The starting design was an 89-residue minibinder set against a contact-dependent growth inhibition system immunity protein from Methylobacterium.

Target sequence: MNADWREFCGWFHQDADILGDSWDKIVAFVVSYRSRENALKIRDFLDDLLAKDLSDQELMDIWLESPADVYLRDKEAYRNFYTMIRDTADRHVQGLLPRSPLPKDV

Starting design: GLVFLEEYLSEEEFKEFLKKLLEKLEERAEKYGVDYSEVEEFRENVANGNGLRIYEYDDGIITVHYDGIENEKFREDIRKAIKEVFRER

All structures and changes in binding came from computer prediction, and nothing was measured at the bench.

The binder's second strand paired with a target strand, making backbone hydrogen bonds to the target's Tyr71 and nearby Arg73. On one side, binder residues Phe4, Tyr57 and Ile61 gathered around the target's Trp23. On the other, the binder's third helix lay across the target's Leu64, Asp69 and Tyr71. Every substitution was made in the binder, and each design was compared with its parent, the best design up to that point.

## Design 1: Ile61→Val and Phe86→Tyr

Ile61, on the second strand, sat among the target's Trp23, Val70, Leu72 and Phe81, while Phe86, on the third helix, rested against the target's Leu64 and Tyr71. With Ile61→Val and Phe86→Tyr together, computed binding went down sharply, and no reliable complex emerged. Valine may have underfilled the hydrophobic pocket, or the tyrosine hydroxyl may have fitted poorly, but the effects could not be separated.

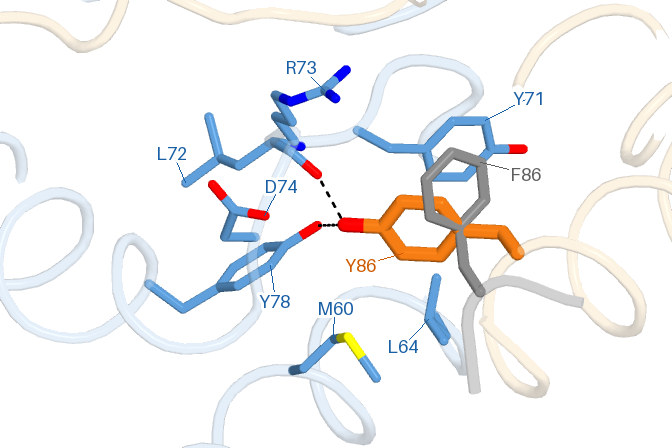
Phe86→Tyr near Met60, Leu64 and Tyr71 of the target, with the old side chain in gray, the new one in orange and target residues in blue. Only one of the repeated predictions is pictured each time, with dashes for its possible hydrogen bonds; some don't hold up in repeat predictions, and the text doesn't count them.

## Design 2: Ile61→Phe

Ile61→Phe put an aromatic ring where isoleucine had touched the target's Trp23, Val70, Leu72 and Phe81. The design came out about level in the prediction, and the parent was retained. Phenylalanine met the same residues, suggesting that the pocket had room for a ring but gained little from it in this setting.

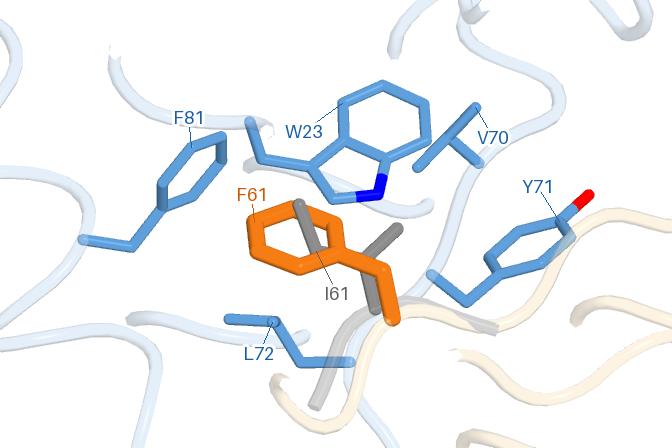
Ile61→Phe among the target's Trp23, Val70, Leu72 and Phe81.

## Design 3: Glu56→Gln

Glu56, on the first strand, formed a salt bridge with the target's Arg73. Glu56→Gln, which kept the shape and removed the charge, underperformed in silico. Glutamine had no lasting contact with the target, and the binder's Lys83 lost its hydrogen bond to the backbone of target Ala68. The negative charge was probably what had held this side chain against the arginine.

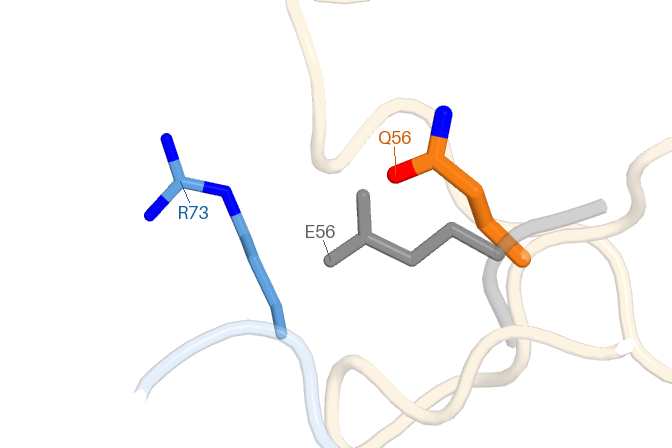
Glu56→Gln beside the target's Arg73.

## Design 4: Asp58→Pro and Thr63→Arg

Asp58→Pro altered a loop residue with no persistent target contact, and Thr63→Arg replaced a second-strand residue that leaned on the target's Val70. The pair came out ahead in the prediction, and both were carried forward.

Arg63 still touched Val70 but also reached the target's Gln14 and Asp17, hydrogen bonding to the backbone of the former and forming a salt bridge with the latter. The binder's His65 and Tyr66 gained hydrogen bonds to the same target loop, while its Tyr57 lost one. A long, positive side chain plausibly suited this acidic patch. Pro58 stayed off the target but may have stiffened the turn between the strands, so neither substitution could take sole credit.

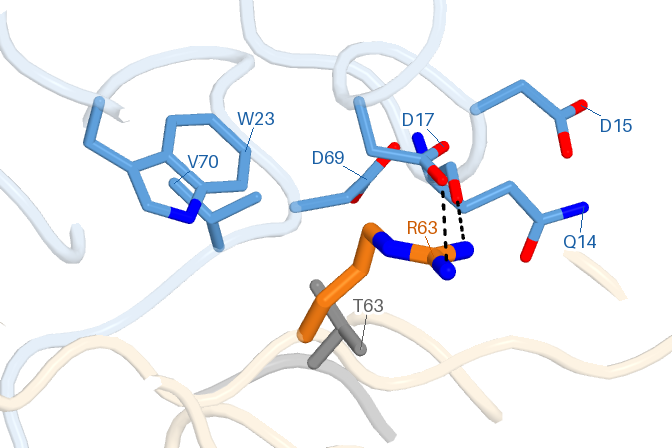
Thr63→Arg with the target's Gln14, Asp15, Asp17 and Val70.

## Design 5: Phe4→Tyr and Arg87→Ile

Phe4, in the N-terminal loop, lay against the target's Asp17, Asp21, Ser22, Trp23 and Ile26. Arg87, on the third helix, made a salt bridge with the target's Asp61 and touched its Leu64. Combining Phe4→Tyr with Arg87→Ile left the design far behind in the prediction, without a dependable placement on the target. Either the added hydroxyl or the lost charge could have been responsible, and both substitutions were dropped.

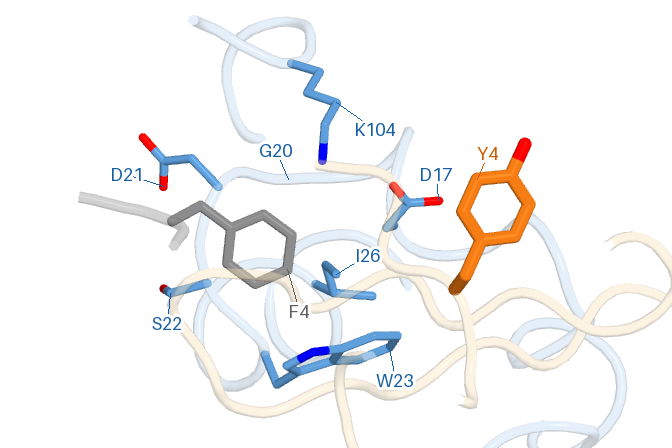
Phe4→Tyr, with the variant overlaid on the parent's pose, near the target's Asp17, Asp21, Ser22, Trp23 and Ile26.

## Design 6: Leu2→Ser

Leu2→Ser placed a small polar residue near the N-terminus, where leucine had only grazed the target's Asp21. Computed binding went down. Serine made no consistent target contact, but so small a change at the interface did not explain the result.

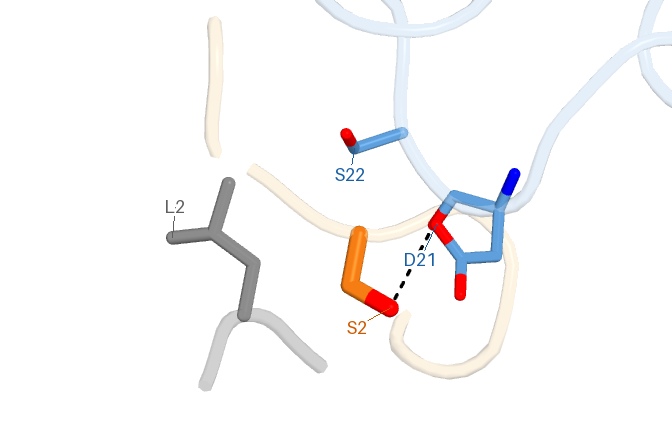
Leu2→Ser, with the parent binder overlaid on the new pose, near the target's Asp21 and Ser22.

## Design 7: Arg63→Tyr

Arg63→Tyr exchanged the arginine that engaged the target's Gln14, Asp17 and Val70 for a neutral ring. This design underperformed by a wide margin in silico. Tyrosine touched the same residues and hydrogen bonded to the Asp17 backbone, but the salt bridge was gone, and the binder's Phe4 came away from the target's Ser22, Trp23 and Ile26. Size alone seemed unable to replace arginine's charge and flexibility.

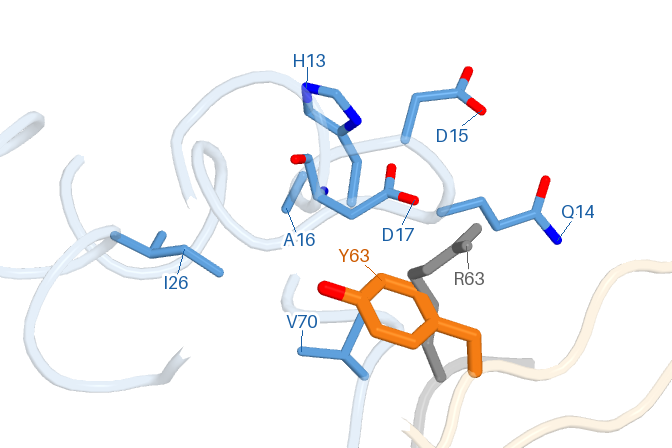
Arg63→Tyr with the target's Gln14, Asp17 and Val70.

## Design 8: Ile62→Val and Phe86→Ala

Ile62, on the second strand, paired its backbone with the target's Tyr71 and rested against its Arg73. Phe86 also touched that tyrosine. Ile62→Val and Phe86→Ala shortened both side chains, and computed binding went down steeply. No trustworthy arrangement of the complex was found. Removing a whole ring was the larger chemical change, but the loss could not be assigned to either substitution alone.

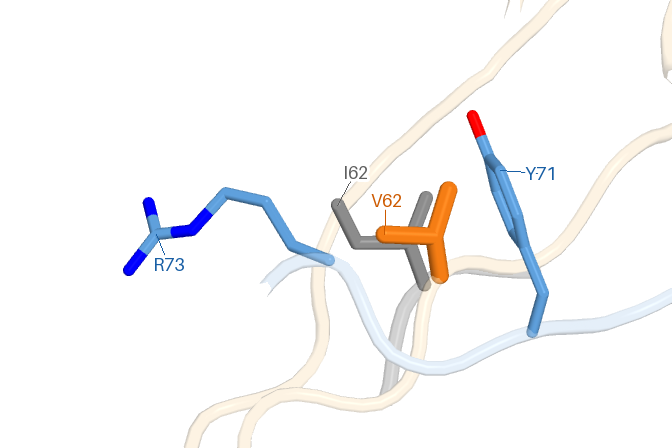
Ile62→Val beside the target's Tyr71 and Arg73.

## Design 9: Ile61→Phe

Ile61→Phe was now made in the parent carrying Pro58 and Arg63, where isoleucine touched the target's Trp23, Val70 and Leu72. It outperformed that parent in silico and was kept.

The ring preserved those contacts and extended to the target's Phe81. The binder's Val64 also gained a backbone hydrogen bond with target Asp69, lengthening the strand pairing, although its Phe4 lost touch with target Ile26. In the starting design isoleucine had already reached Phe81, which may be why the same substitution made little difference in design 2.

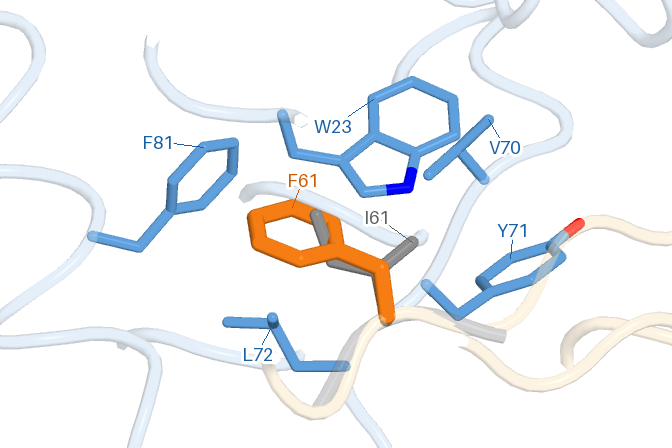
Ile61→Phe surrounded by the target's Trp23, Val70, Tyr71, Leu72 and Phe81.

## Design 10: Ile62→Asp

Ile62→Asp introduced a negative charge at the strand position that paired with the target's Tyr71 and lay against its Arg73. The design came out far behind in the prediction, and the binder could not be placed with confidence. Aspartate has little hydrophobic surface and is a poor strand former, which probably outweighed any attraction to the arginine.

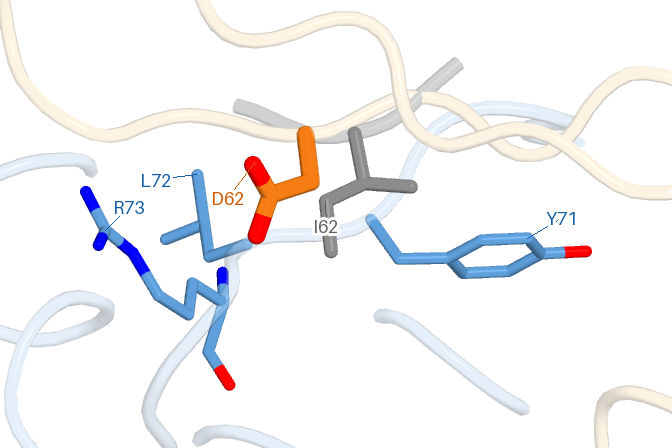
Ile62→Asp near the target's Tyr71, Leu72 and Arg73.

## Design 11: Glu56→Gln

In the parent with Phe61, Glu56 still formed its salt bridge with the target's Arg73. Repeating Glu56→Gln here sent computed binding far down. Glutamine again held no stable contact, and the binder shifted. Its Glu7 and Leu9 moved onto Arg73, while its Tyr57 left target Trp23 and its Phe4 left target Asp21 and Ser22. Together with design 3, this suggested that the original charge pair helped to position the binder.

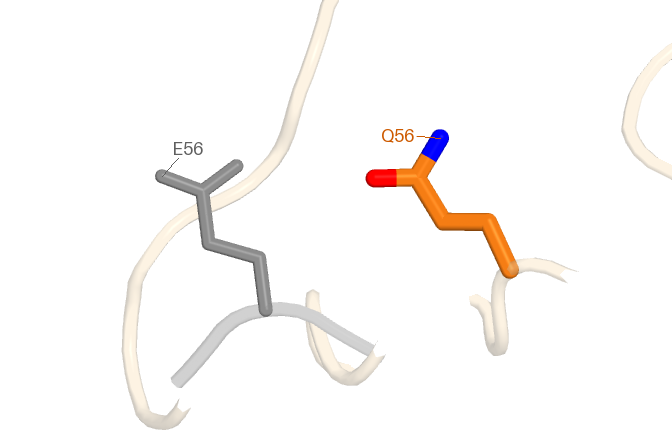
Glu56→Gln, with the parent binder overlaid on the new pose and no target residue near enough to be drawn.

## Design 12: Phe61→Asp

Phe61 occupied the pocket formed by the target's Trp23, Val70, Leu72 and Phe81. Phe61→Asp underperformed badly in silico and gave no reliable complex. The likely cost was twofold: the ring's packing was lost, and a carboxylate would have had to shed its water among nonpolar side chains.

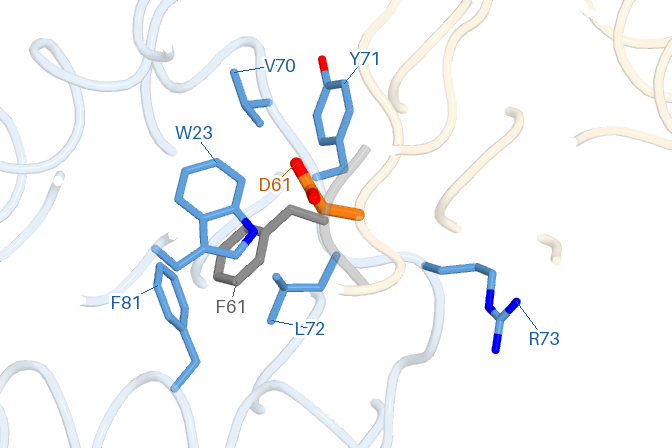
Phe61→Asp among the target's Trp23, Val70, Leu72 and Phe81.

## Design 13: Tyr66→Leu

Tyr66, further along the second strand, hydrogen bonded through its backbone to the target's Gln14. With Tyr66→Leu, computed binding went up, and this design became the parent.

Leucine kept the backbone bond. Elsewhere, the binder's Arg75 gained a hydrogen bond to Gln14, and its Phe61 lost contact with target Val70. The smaller side chain may have let the third helix settle differently, though the contacts at position 66 did not themselves explain the gain.

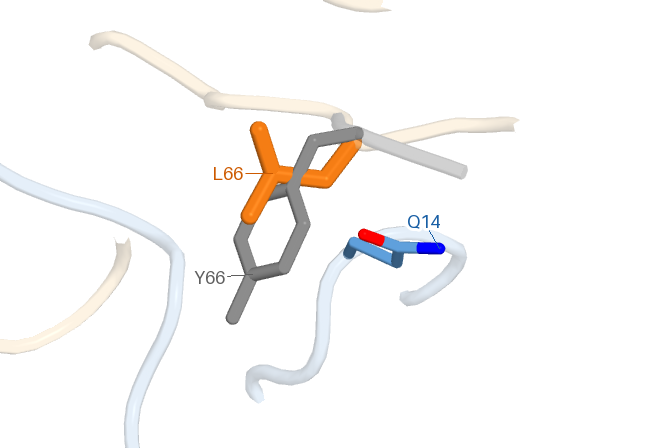
Tyr66→Leu beside the target's Gln14.

## Design 14: Phe86→His

Phe86→His changed the helix residue lying on the target's Leu64 and Tyr71 to a smaller, more polar ring. The design fell far behind in the prediction, with its position on the target left uncertain. This patch appeared to need a fully nonpolar ring, a reading consistent with designs 1 and 8, where tyrosine and alanine had each come with a second substitution.

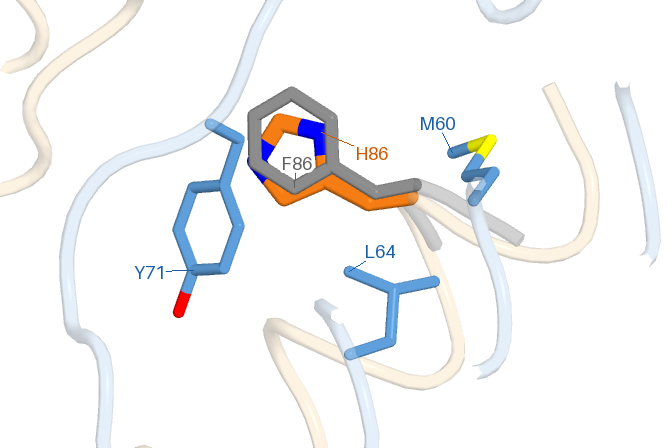
Phe86→His with the target's Met60, Leu64 and Tyr71.

## Design 15: Arg79→Leu

Arg79, on the third helix, formed a salt bridge with the target's Asp69 and a hydrogen bond to the backbone of its Pro67. After Arg79→Leu, computed binding went down greatly. Leucine only brushed Asp69, and the binder's Lys83 lost its bond to the backbone of target Ala68. A shorter, nonpolar side chain presumably had little to offer the oxygen atoms of this loop.

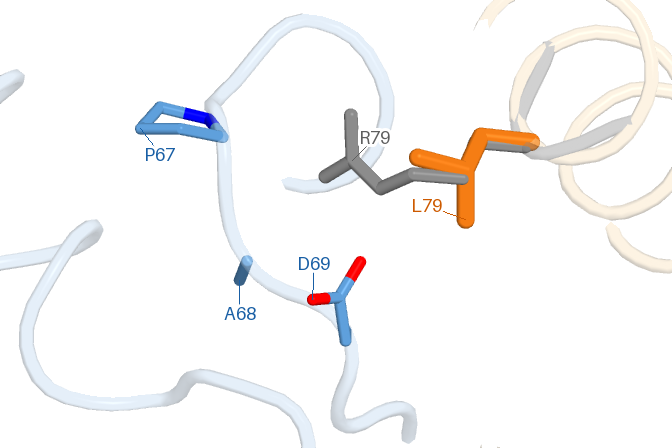
Arg79→Leu near the target's Pro67, Ala68 and Asp69.

## Design 16: Arg79→Phe

Arg79→Phe put a ring in place of the same arginine, the partner of the target's Pro67 and Asp69. It underperformed heavily in silico. Phenylalanine did lie against Asp69, but it made neither polar interaction, and the bond from binder Lys83 to target Ala68 was lost again. The leucine and phenylalanine results both pointed to a need for charge and hydrogen bonding here.

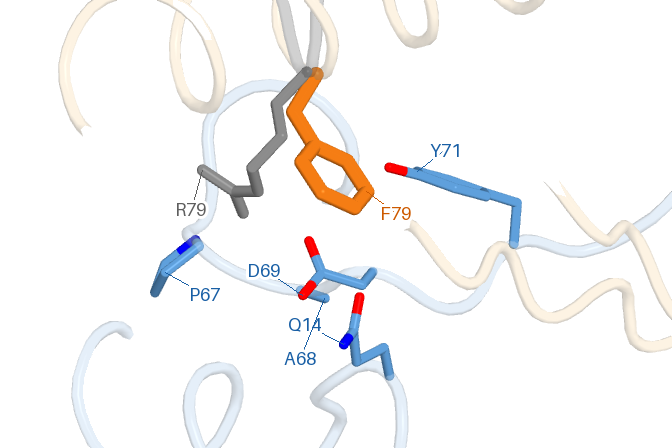
Arg79→Phe with the target's Pro67, Ala68, Asp69 and Tyr71.

## Design 17: Arg87→Gln

In the parent, Arg87 touched the target's Leu64 and hydrogen bonded through its own backbone to the target's Gln57. Arg87→Gln came out far behind in the prediction. Glutamine stayed against Leu64 and made a hydrogen bond to target Asp61, so the contacts did not readily explain a loss this large. Removing a positive charge near Asp61 may have mattered, as it may have with isoleucine in design 5.

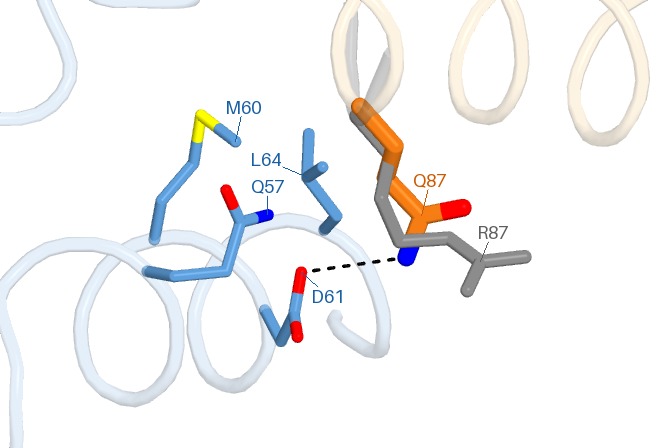
Arg87→Gln near the target's Gln57, Met60, Asp61 and Leu64.

## The final design

The best overall was design 13, which carried Asp58→Pro, Ile61→Phe, Thr63→Arg and Tyr66→Leu. It came out far ahead of the starting design in the prediction, with a confidently modelled interface.

Final sequence: GLVFLEEYLSEEEFKEFLKKLLEKLEERAEKYGVDYSEVEEFRENVANGNGLRIYEYPDGFIRVHLDGIENEKFREDIRKAIKEVFRER

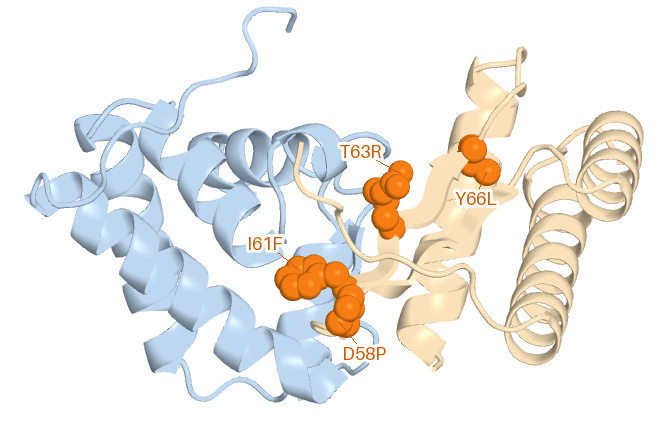
The whole final complex, with the target in pale blue, the binder in pale orange and the side chains that differ from the start as orange spheres.

## What this target wants from a binder

The predictions favored a binder strand, running through positions 60 to 64, whose backbone paired with the target's Arg73, Tyr71 and Asp69. Hydrophobic side chains flanked that pairing. Binder position 61 suited a large nonpolar residue against the target's Trp23, Leu72 and Phe81, with phenylalanine ahead of isoleucine only once Pro58 and Arg63 were present. Isoleucine suited position 62, and phenylalanine at 86 covered the target's Leu64 and Tyr71.

Around this core, the predictions favored complementary charges: the binder's Glu56 facing target Arg73, its Arg63 facing target Asp17, its Arg79 facing target Asp69, and probably its Arg87 near target Asp61. Leucine was preferred to tyrosine at binder position 66 and to serine at position 2, for less evident reasons.

The changes to avoid, by these predictions, were aspartate at 61 or 62, a more polar ring at 86, and neutral replacements at 56, 63, 79 or 87, even when the new side chain still touched the target.